User: What surface does this minibinder cover on its target, an (Fe-S)-binding protein from Bdellovibrionota?

Target, possibly one domain of the protein: MSSSLENTGEQFNLDDYLRAQEKTRQVVANFAKKITPGMTEKEGRALLESMMDDSGLEKRWHPTKFRMGPNTTKNFRDNSEDYTIVEDDIFFADIGPVYYNHEGDYGETFTIGHNPRHKHLAQSAKAVFYSTQKAWKEQKLTGKELYTFAENEAQKLNLRLNSNMYGHRLGDFPHAVHSKEKLGNIEFSPAPTLWVLEIHLIDDELGRGAFFEDILL

Starting binder: MSALDEVIKAQLEADDSKSPRAEEVYDRLNDLRFKVLRQEARGQTEEQRRAAEAAIRELLDYLRS

A model of the two together, with the target as the first chain:
């Protein structure tokens, strides 16, 4: 049972997979540098889509997400009103390209300006991700235990973990042939590389959120 | 344009929509996306492709109604 959820296809190549993920991170990082006050959410998403197209994209395996300001608190299937980012604000991008016949999946939150609450929120998503990854490695946490740990870490930061984002498989395209299971539902310790950990933190008082997503290594 | 590309484009439209049906349509398109992914991995037939395109059109009509 657990081993079948961690299957890969015959064309799975670890080096190509890691190269795909690194390229995915780079596209998001380069995109974030182009966000300036006065851009709308729709304009930014169009820019991100264009940058993906220019990156040697083979295909998308999930719809692009780009959220700004108060829209950063929304679940991915919530619709959002368009928004124009201001001088002190927060945004995130989450893309699912295919490169080298392997899936990338990376999400990161960035800030504009100097508001320490926005910076704390964005940094907290990364901090919860990396502390959860460290705990998983050291304690051989199951997928269920991973998300319990992440929730406790978020509470220590006075932030709320959004339980609608619970991680999933990744791999050679398309991983969905091998597993549709959520990381947070598995009762074994996930193998390195094959799973995406998703961290979405909400600051209810501020009305902003922060998302961070990468493969577990 | 593949059926997968069309589903994803439709999901982006639903994501931007103010329709009260947007969340439902997005979820149904999400299910269709995984179905299409598995079909394309196995070599999507012409009939499967036409069925996927018809399902997308129906959901977008519902979204826009």
């Amino acid at each position: 049972m657990s081993s079948s959820l961690e299957n890969t296809g015959e064309q799975f190549n670890l080096d190509d997979y890691l190269r795909a993920q690194e390229k995915t991170r780079q596209v998001v990082a380069n995109f974030a540098k182009k966000i300036t006050p006065g851009m709308t959410e729709k304009e930014g998403r169009a820019l991100l889509e264009s940058m993906m197209d220019d990156s040697g994209l083979e295909k998308r395996w999930h719809p692009t997400k780009f959220r700004m300001g108060p829209n950063t608190t929304k679940n991915f299937r919530d619709n959002s009103e368009d928004y124009t980012i201001v001088e002190d604000d927060i945004f995130f991008a989450d893309i699912g390209p295919v490169y080298y016949n392997h899936e990338g999946d990376y999400g990161e939150t960035f800030t504009i300006g100097h508001n320490p609450r926005h910076k704390h929120l964005a940094q907290s998503a990364k901090a919860v991700f990396y502390s959860t990854q460290k705990a998983w490695k050291e304690q051989k946490l199951t997928g269920k235990e991973l998300y319990t740990f992440a929730e406790n870490e978020a509470q220590k930061l006075n932030l709320r973990l959004n339980s609608n984002m619970y991680g999933h498989r990744l791999g050679d395209f398309p991983h969905a042939v091998h597993s549709k299971e959520k990381l947070g539902n598995i009762e074994f310790s996930p193998a390195p590389t094959l799973w995406v950990l998703e961290i979405h933190l909400i600051d209810d008082e501020l009305g902003r959120g922060a998302f961070f997503e990468d493969i577990l290594l | 344009m593949s059926a997968l590309d069309e589903v994803i484009k439709a999901q982006l439209e639903a994501d931007d929509s103010k329709s009260p049906r947007a969340e439902e349509v997005y979820d149904r398109l999400n299910d269709l996306r995984f179905k299409v992914l598995r079909q394309e991995a196995r070599g999507q037939t012409e009939e499967q492709r036409r069925a996927a395109e018809a399902a997308i059109r129906e959901l977008l009509d519902y979204l826009r109604s």

Advisor: It covers mostly loops. The target's W61, H62, P63, F173 and P174 offer ring surfaces for packing, bordered by the basic R45, K65, R77 and K180. The 65-residue binder meets them with its first two helices and the connecting loop. Nothing here is assayed: the structures and all effects on binding are a model's predictions. Each variant is compared with the parent sequence, meaning the best design so far.

User: What does Y26N do in helix 2?

Advisor: It is predicted to leave binding about the same. Tyrosine rests against the target's R77, and asparagine keeps that contact while hydrogen-bonding to the arginine's backbone. The binder's N30 also reaches R77, and its K18 pairs with target D82. These additions bring no clear gain, so Y26 stays.

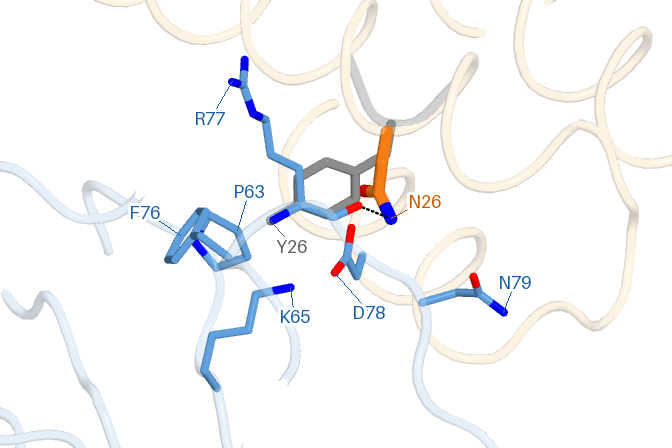
Y26N beside target F76, R77 and D78, with the old side chain gray, the new one orange and target residues blue. Dashes in these pictures mark polar contacts in a single prediction; the discussion ignores those that don't recur across predictions.

User: What about I8S, K18S and R38W together?

Advisor: They are predicted to impair binding severely. The parent's I8, in helix 1, lies against target R60, W61, H62 and P63, while K18 grazes target N79 and R38 sits near target K180. The variant has no reliable placement. Losing isoleucine's nonpolar bulk is a plausible cause, though the mutations are not separated.

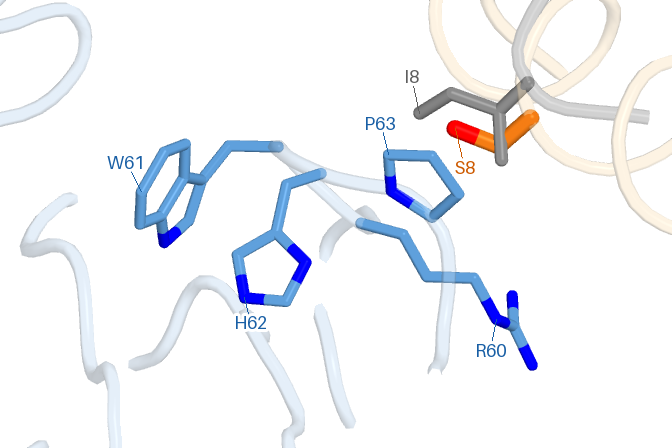
I8S with target R60, W61, H62 and P63.

User: And I8Q alone?

Advisor: This mutation is predicted to impair binding, and the bound arrangement becomes uncertain. Glutamine is long enough to reach the target's W61 and P63, but its polar amide probably makes a poor substitute for isoleucine's branched hydrocarbon against those rings.

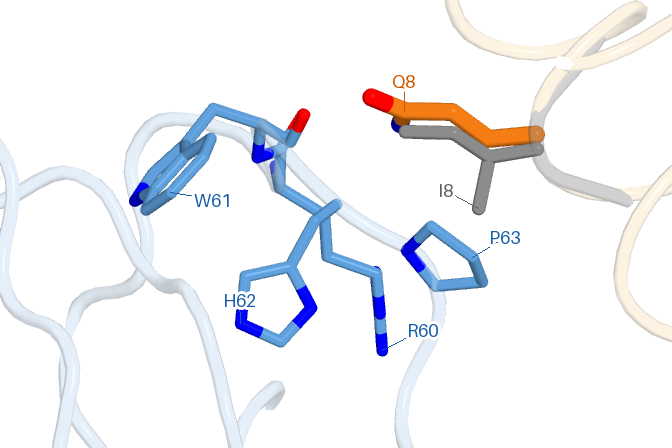
I8Q laid onto the parent's pose, near target R60 through P63.

User: How does I8V with A14L and L37E fare?

Advisor: The variant is predicted to impair binding greatly, leaving no dependable complex to inspect. Valine trims the binder's I8, and leucine enlarges a residue that only brushes target N79. L37E puts a charge where leucine meets target F173 and P174. Stripping water from that carboxylate could be costly, but its share is unknown.

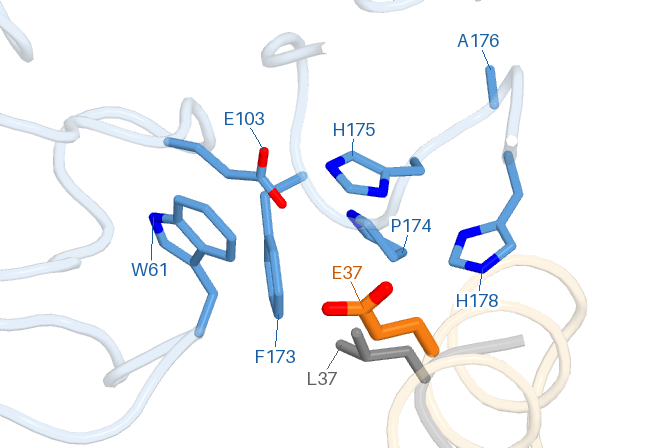
L37E among target W61, F173, P174 and A176.

User: What happens with L12P?

Advisor: Proline here is predicted to impair binding sharply. The binder's L12 sits against target R45 and P63, and the variant cannot be placed with confidence. Proline lacks the backbone NH needed for helical hydrogen bonding, so it may distort helix 1 as well as remove leucine's packing.

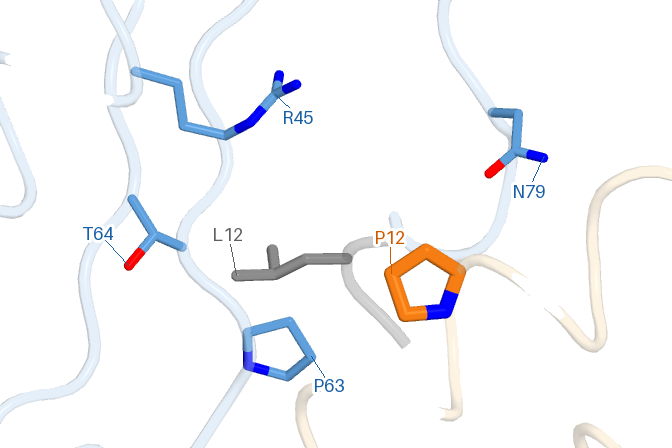
L12P near target R45, P63 and T64.

User: Does Q11E make a difference?

Advisor: It is predicted to impair binding. Both side chains lean on the target's P63 from helix 1, so the contacts do not explain the result. Perhaps a charge is less welcome than a neutral amide beside that nonpolar ring.

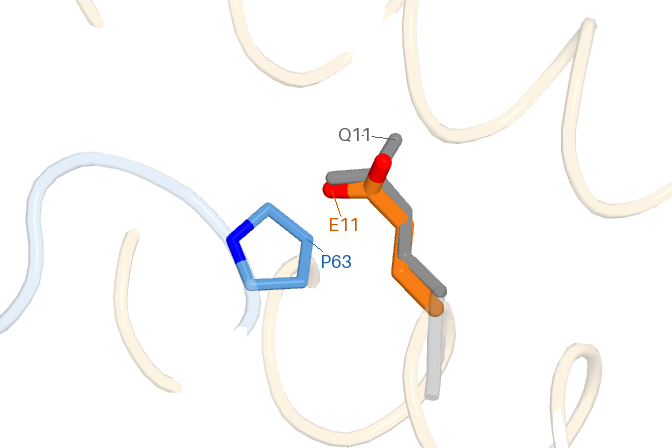
Q11E beside target P63.

User: What about R33Y?

Advisor: R33Y is predicted to impair binding heavily. From helix 2, arginine hydrogen-bonds to the backbone of target W61 and lies along H62 and P63. No trustworthy pose emerges with tyrosine, whose rigid ring probably cannot reproduce that combination of reach and hydrogen bonding.

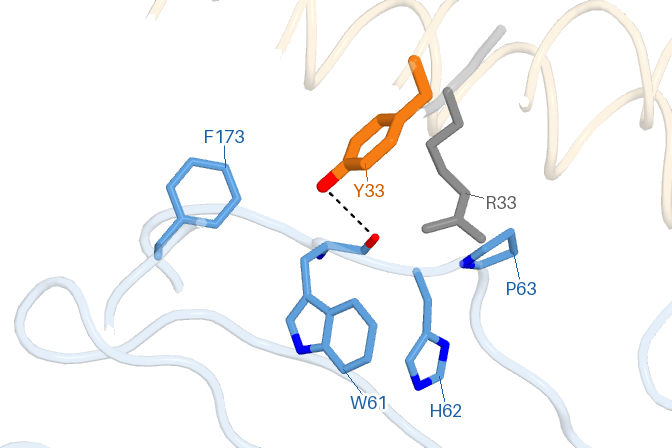
R33Y with target W61, H62, P63 and F173.

User: Suppose L4K, D15E and A22E come together?

Advisor: That combination is predicted to impair binding greatly, with no settled docking position. In the parent, L4 contacts target F173, D15 forms salt bridges with target R45, K65 and R67, and A22 meets target N79. Charging the nonpolar positions or lengthening the aspartate could each disturb the fit.

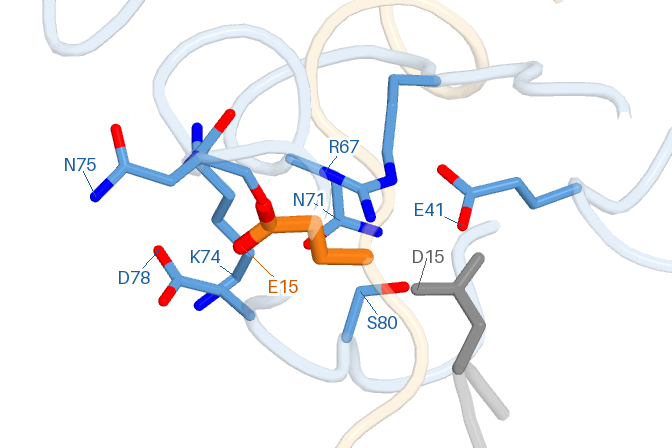
D15E laid onto the parent's pose, with target R67, K74, N75 and D78.

User: And L4W, E23D and D27Y?

Advisor: These are predicted to impair binding severely, and the new contacts are uncertain. Tryptophan may crowd the spot beside target F173, while tyrosine removes the charge that pairs binder D27 with target R77. E23D keeps a negative charge near target D78. No single mutation can be blamed.

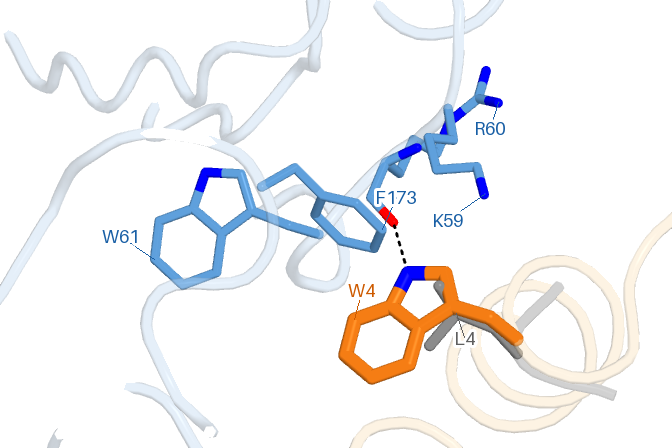
L4W near target K59, R60, W61 and F173.

User: What does L37M do?

Advisor: It is predicted to improve binding greatly. Leucine reaches target F173 and P174 from helix 2; methionine keeps both and adds W61 and A176. Its longer, unbranched chain seems to settle further into this nonpolar patch. L37M is carried forward in the new parent sequence.

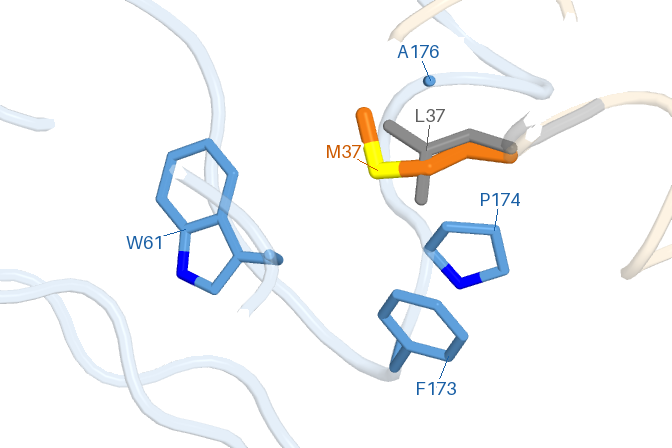
L37M among target W61, F173, P174 and A176.

User: On that parent, what about R33Q?

Advisor: The mutation is predicted to impair binding sharply. Glutamine keeps the hydrogen bond to target W61's backbone but loses the packing against H62 and P63. Elsewhere, binder D15 loses its bridge to target R45, D16 leaves target K42, and E23 moves away from target D78. The hydrogen bond alone appears insufficient, and arginine's long side chain may help seat the binder.

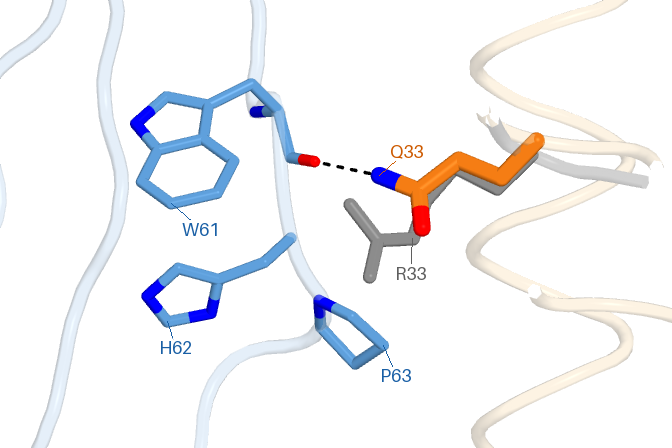
R33Q beside target W61, H62 and P63.

User: How about I8K, Q11K and F34Y?

Advisor: Together they are predicted to impair binding heavily, and no convincing pose results. The lysines replace residues that touch target P63, adding positive charge near a basic surface. F34Y adds a hydroxyl to a ring that meets target A176 and K180. Any of these could contribute.

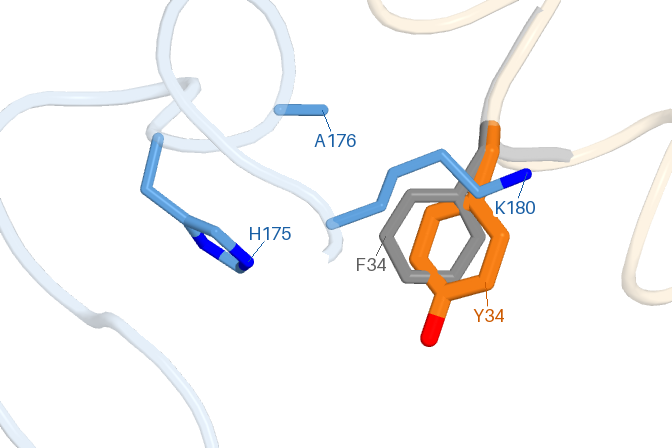
F34Y laid onto the parent's pose, near target H175, A176 and K180.

User: What does K18N do in the loop?

Advisor: Predicted binding is essentially unchanged. Lysine and asparagine both just skim target N79, suggesting that this side chain contributes little. The parent keeps K18.

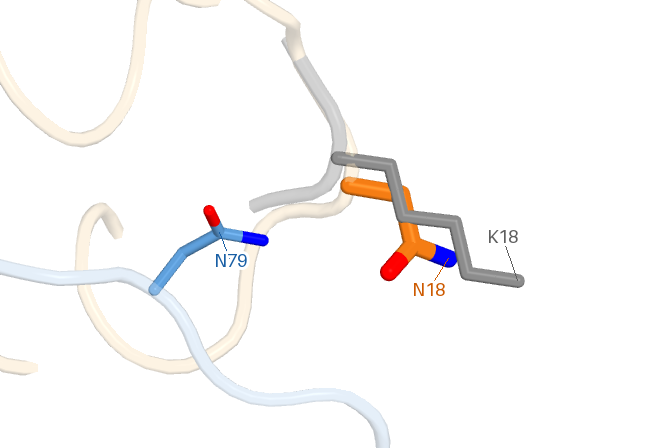
K18N beside target N79.

User: And A14L, K18R and R33I?

Advisor: This variant is predicted to impair binding greatly, and its placement is unresolved. Binder A14 and K18 hardly reach target N79, whereas R33 is closely engaged with target W61 through P63. Isoleucine cannot supply its side-chain hydrogen bond. The single mutations at position 33 make R33I the likeliest cause, without isolating it.

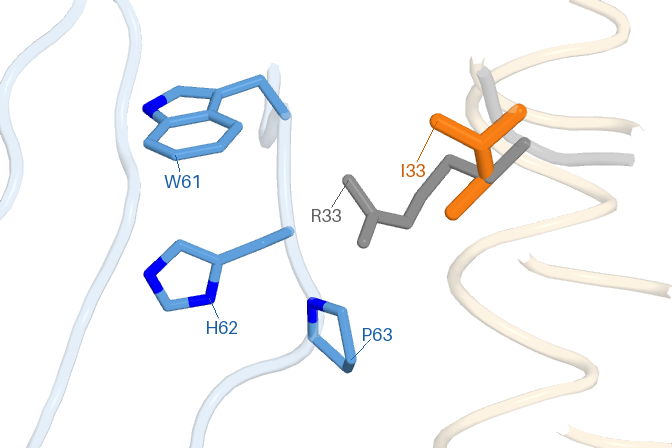
R33I with target W61, H62 and P63.

User: What follows from L4E, D27N and M37L?

Advisor: They are predicted to impair binding severely, with no reliable pose. M37L restores the leucine already predicted to be much weaker. L4E also brings charge to target F173, and D27N neutralizes the partner of target R77, possibly compounding the loss.

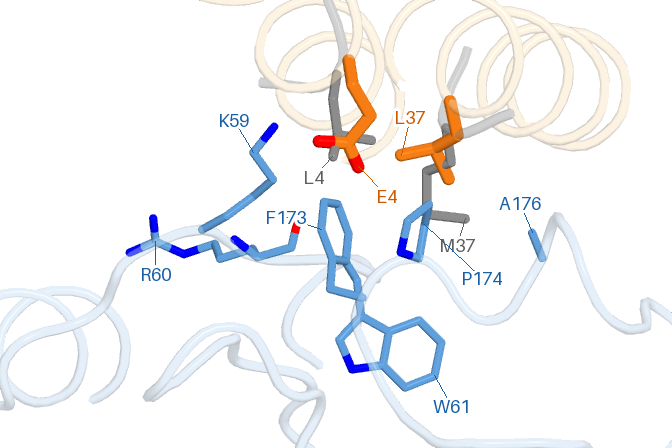
M37L and L4E with target W61, F173, P174 and A176.

User: What about L12I, K18N and F34L?

Advisor: The set is predicted to impair binding greatly. I12 only grazes target R45 and P63, where leucine sits snugly. L34 loses phenylalanine's contact with target K180 and scarcely reaches A176. Since K18N alone changes little, looser packing at one or both sites is the likely cause, even though both remain hydrophobic.

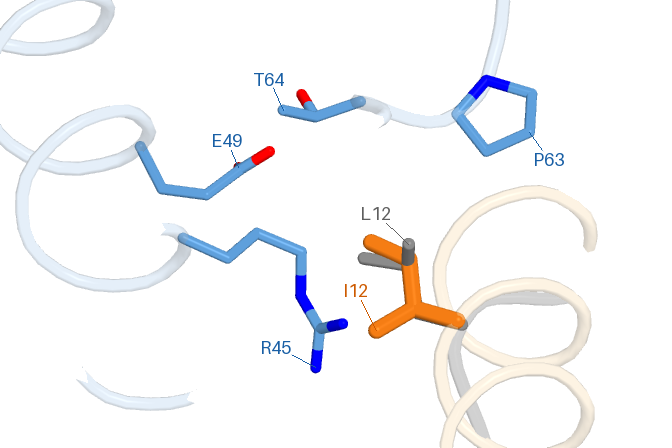
L12I near target R45, E49, P63 and T64.

User: How do D15Q, E23P and E53K fare?

Advisor: They are predicted to improve binding. Q15 trades aspartate's salt bridges for glancing contacts around target R45, K65 and N79. P23 gives up a bridge to target R77 but rests against that residue, and no longer puts a negative charge beside target D78. Proline may be tolerated because it sits near the start of helix 2, where a backbone NH is less needed.

Position 53, in helix 3, has no lasting target contact before or after, while binder D31 gains a salt bridge with target K180. The credit cannot be divided, and all three mutations join the parent sequence.

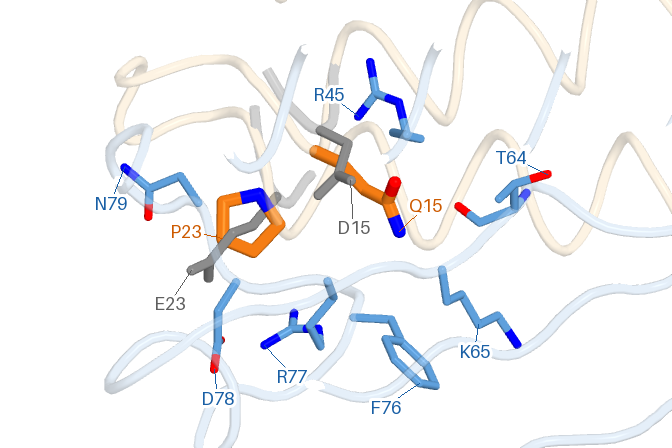
D15Q and E23P with target R45, K65, R77, D78 and N79.

User: And E24Q?

Advisor: It is predicted to leave binding much as it is. Either side chain only brushes target R77 from helix 2, so the charge probably matters little. E24 stays.

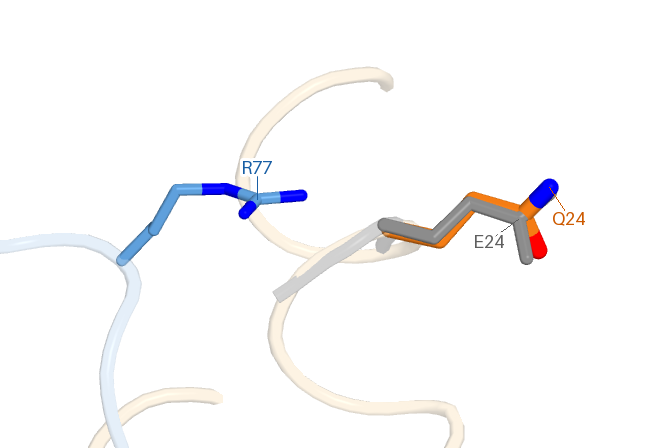
E24Q beside target R77.

User: Which design is best overall, and what does this target want?

Advisor: The best carries D15Q, E23P, L37M and E53K, which together are predicted to improve binding greatly over the start.

Its sequence: MSALDEVIKAQLEAQDSKSPRAPEVYDRLNDLRFKVMRQEARGQTEEQRRAAKAAIRELLDYLRS

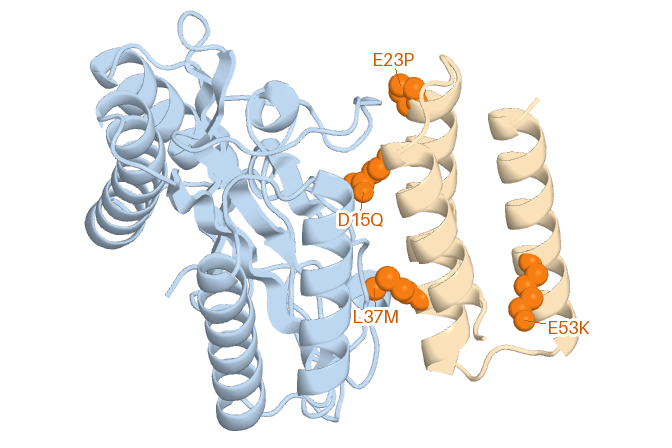
The whole final complex, with the target pale blue, the binder pale orange and side chains that differ from the start as orange spheres.

The predictions favor well-fitted packing on the target's W61 to P63 and F173 to A176 stretches. Single mutations support methionine at binder position 37, isoleucine at 8, neutral glutamine at 11, and arginine at 33, which combines packing with a hydrogen bond to the target's backbone. The binder's L4, L12 and F34 also look worth keeping, though that evidence comes mostly from combined mutations.

Around this core, the best modelled complex pairs binder D16, D27 and D31 with target R45, R77 and K180, respectively. Not every salt bridge is needed, since the favored design gives up those at binder positions 15 and 23. Positions 18, 24 and 26 tolerate the single polar substitutions tried.

The predictions argue against new charges or polar groups on the nonpolar contacts, proline within helix 1, and assuming that one hydrophobic side chain can stand in for another regardless of shape.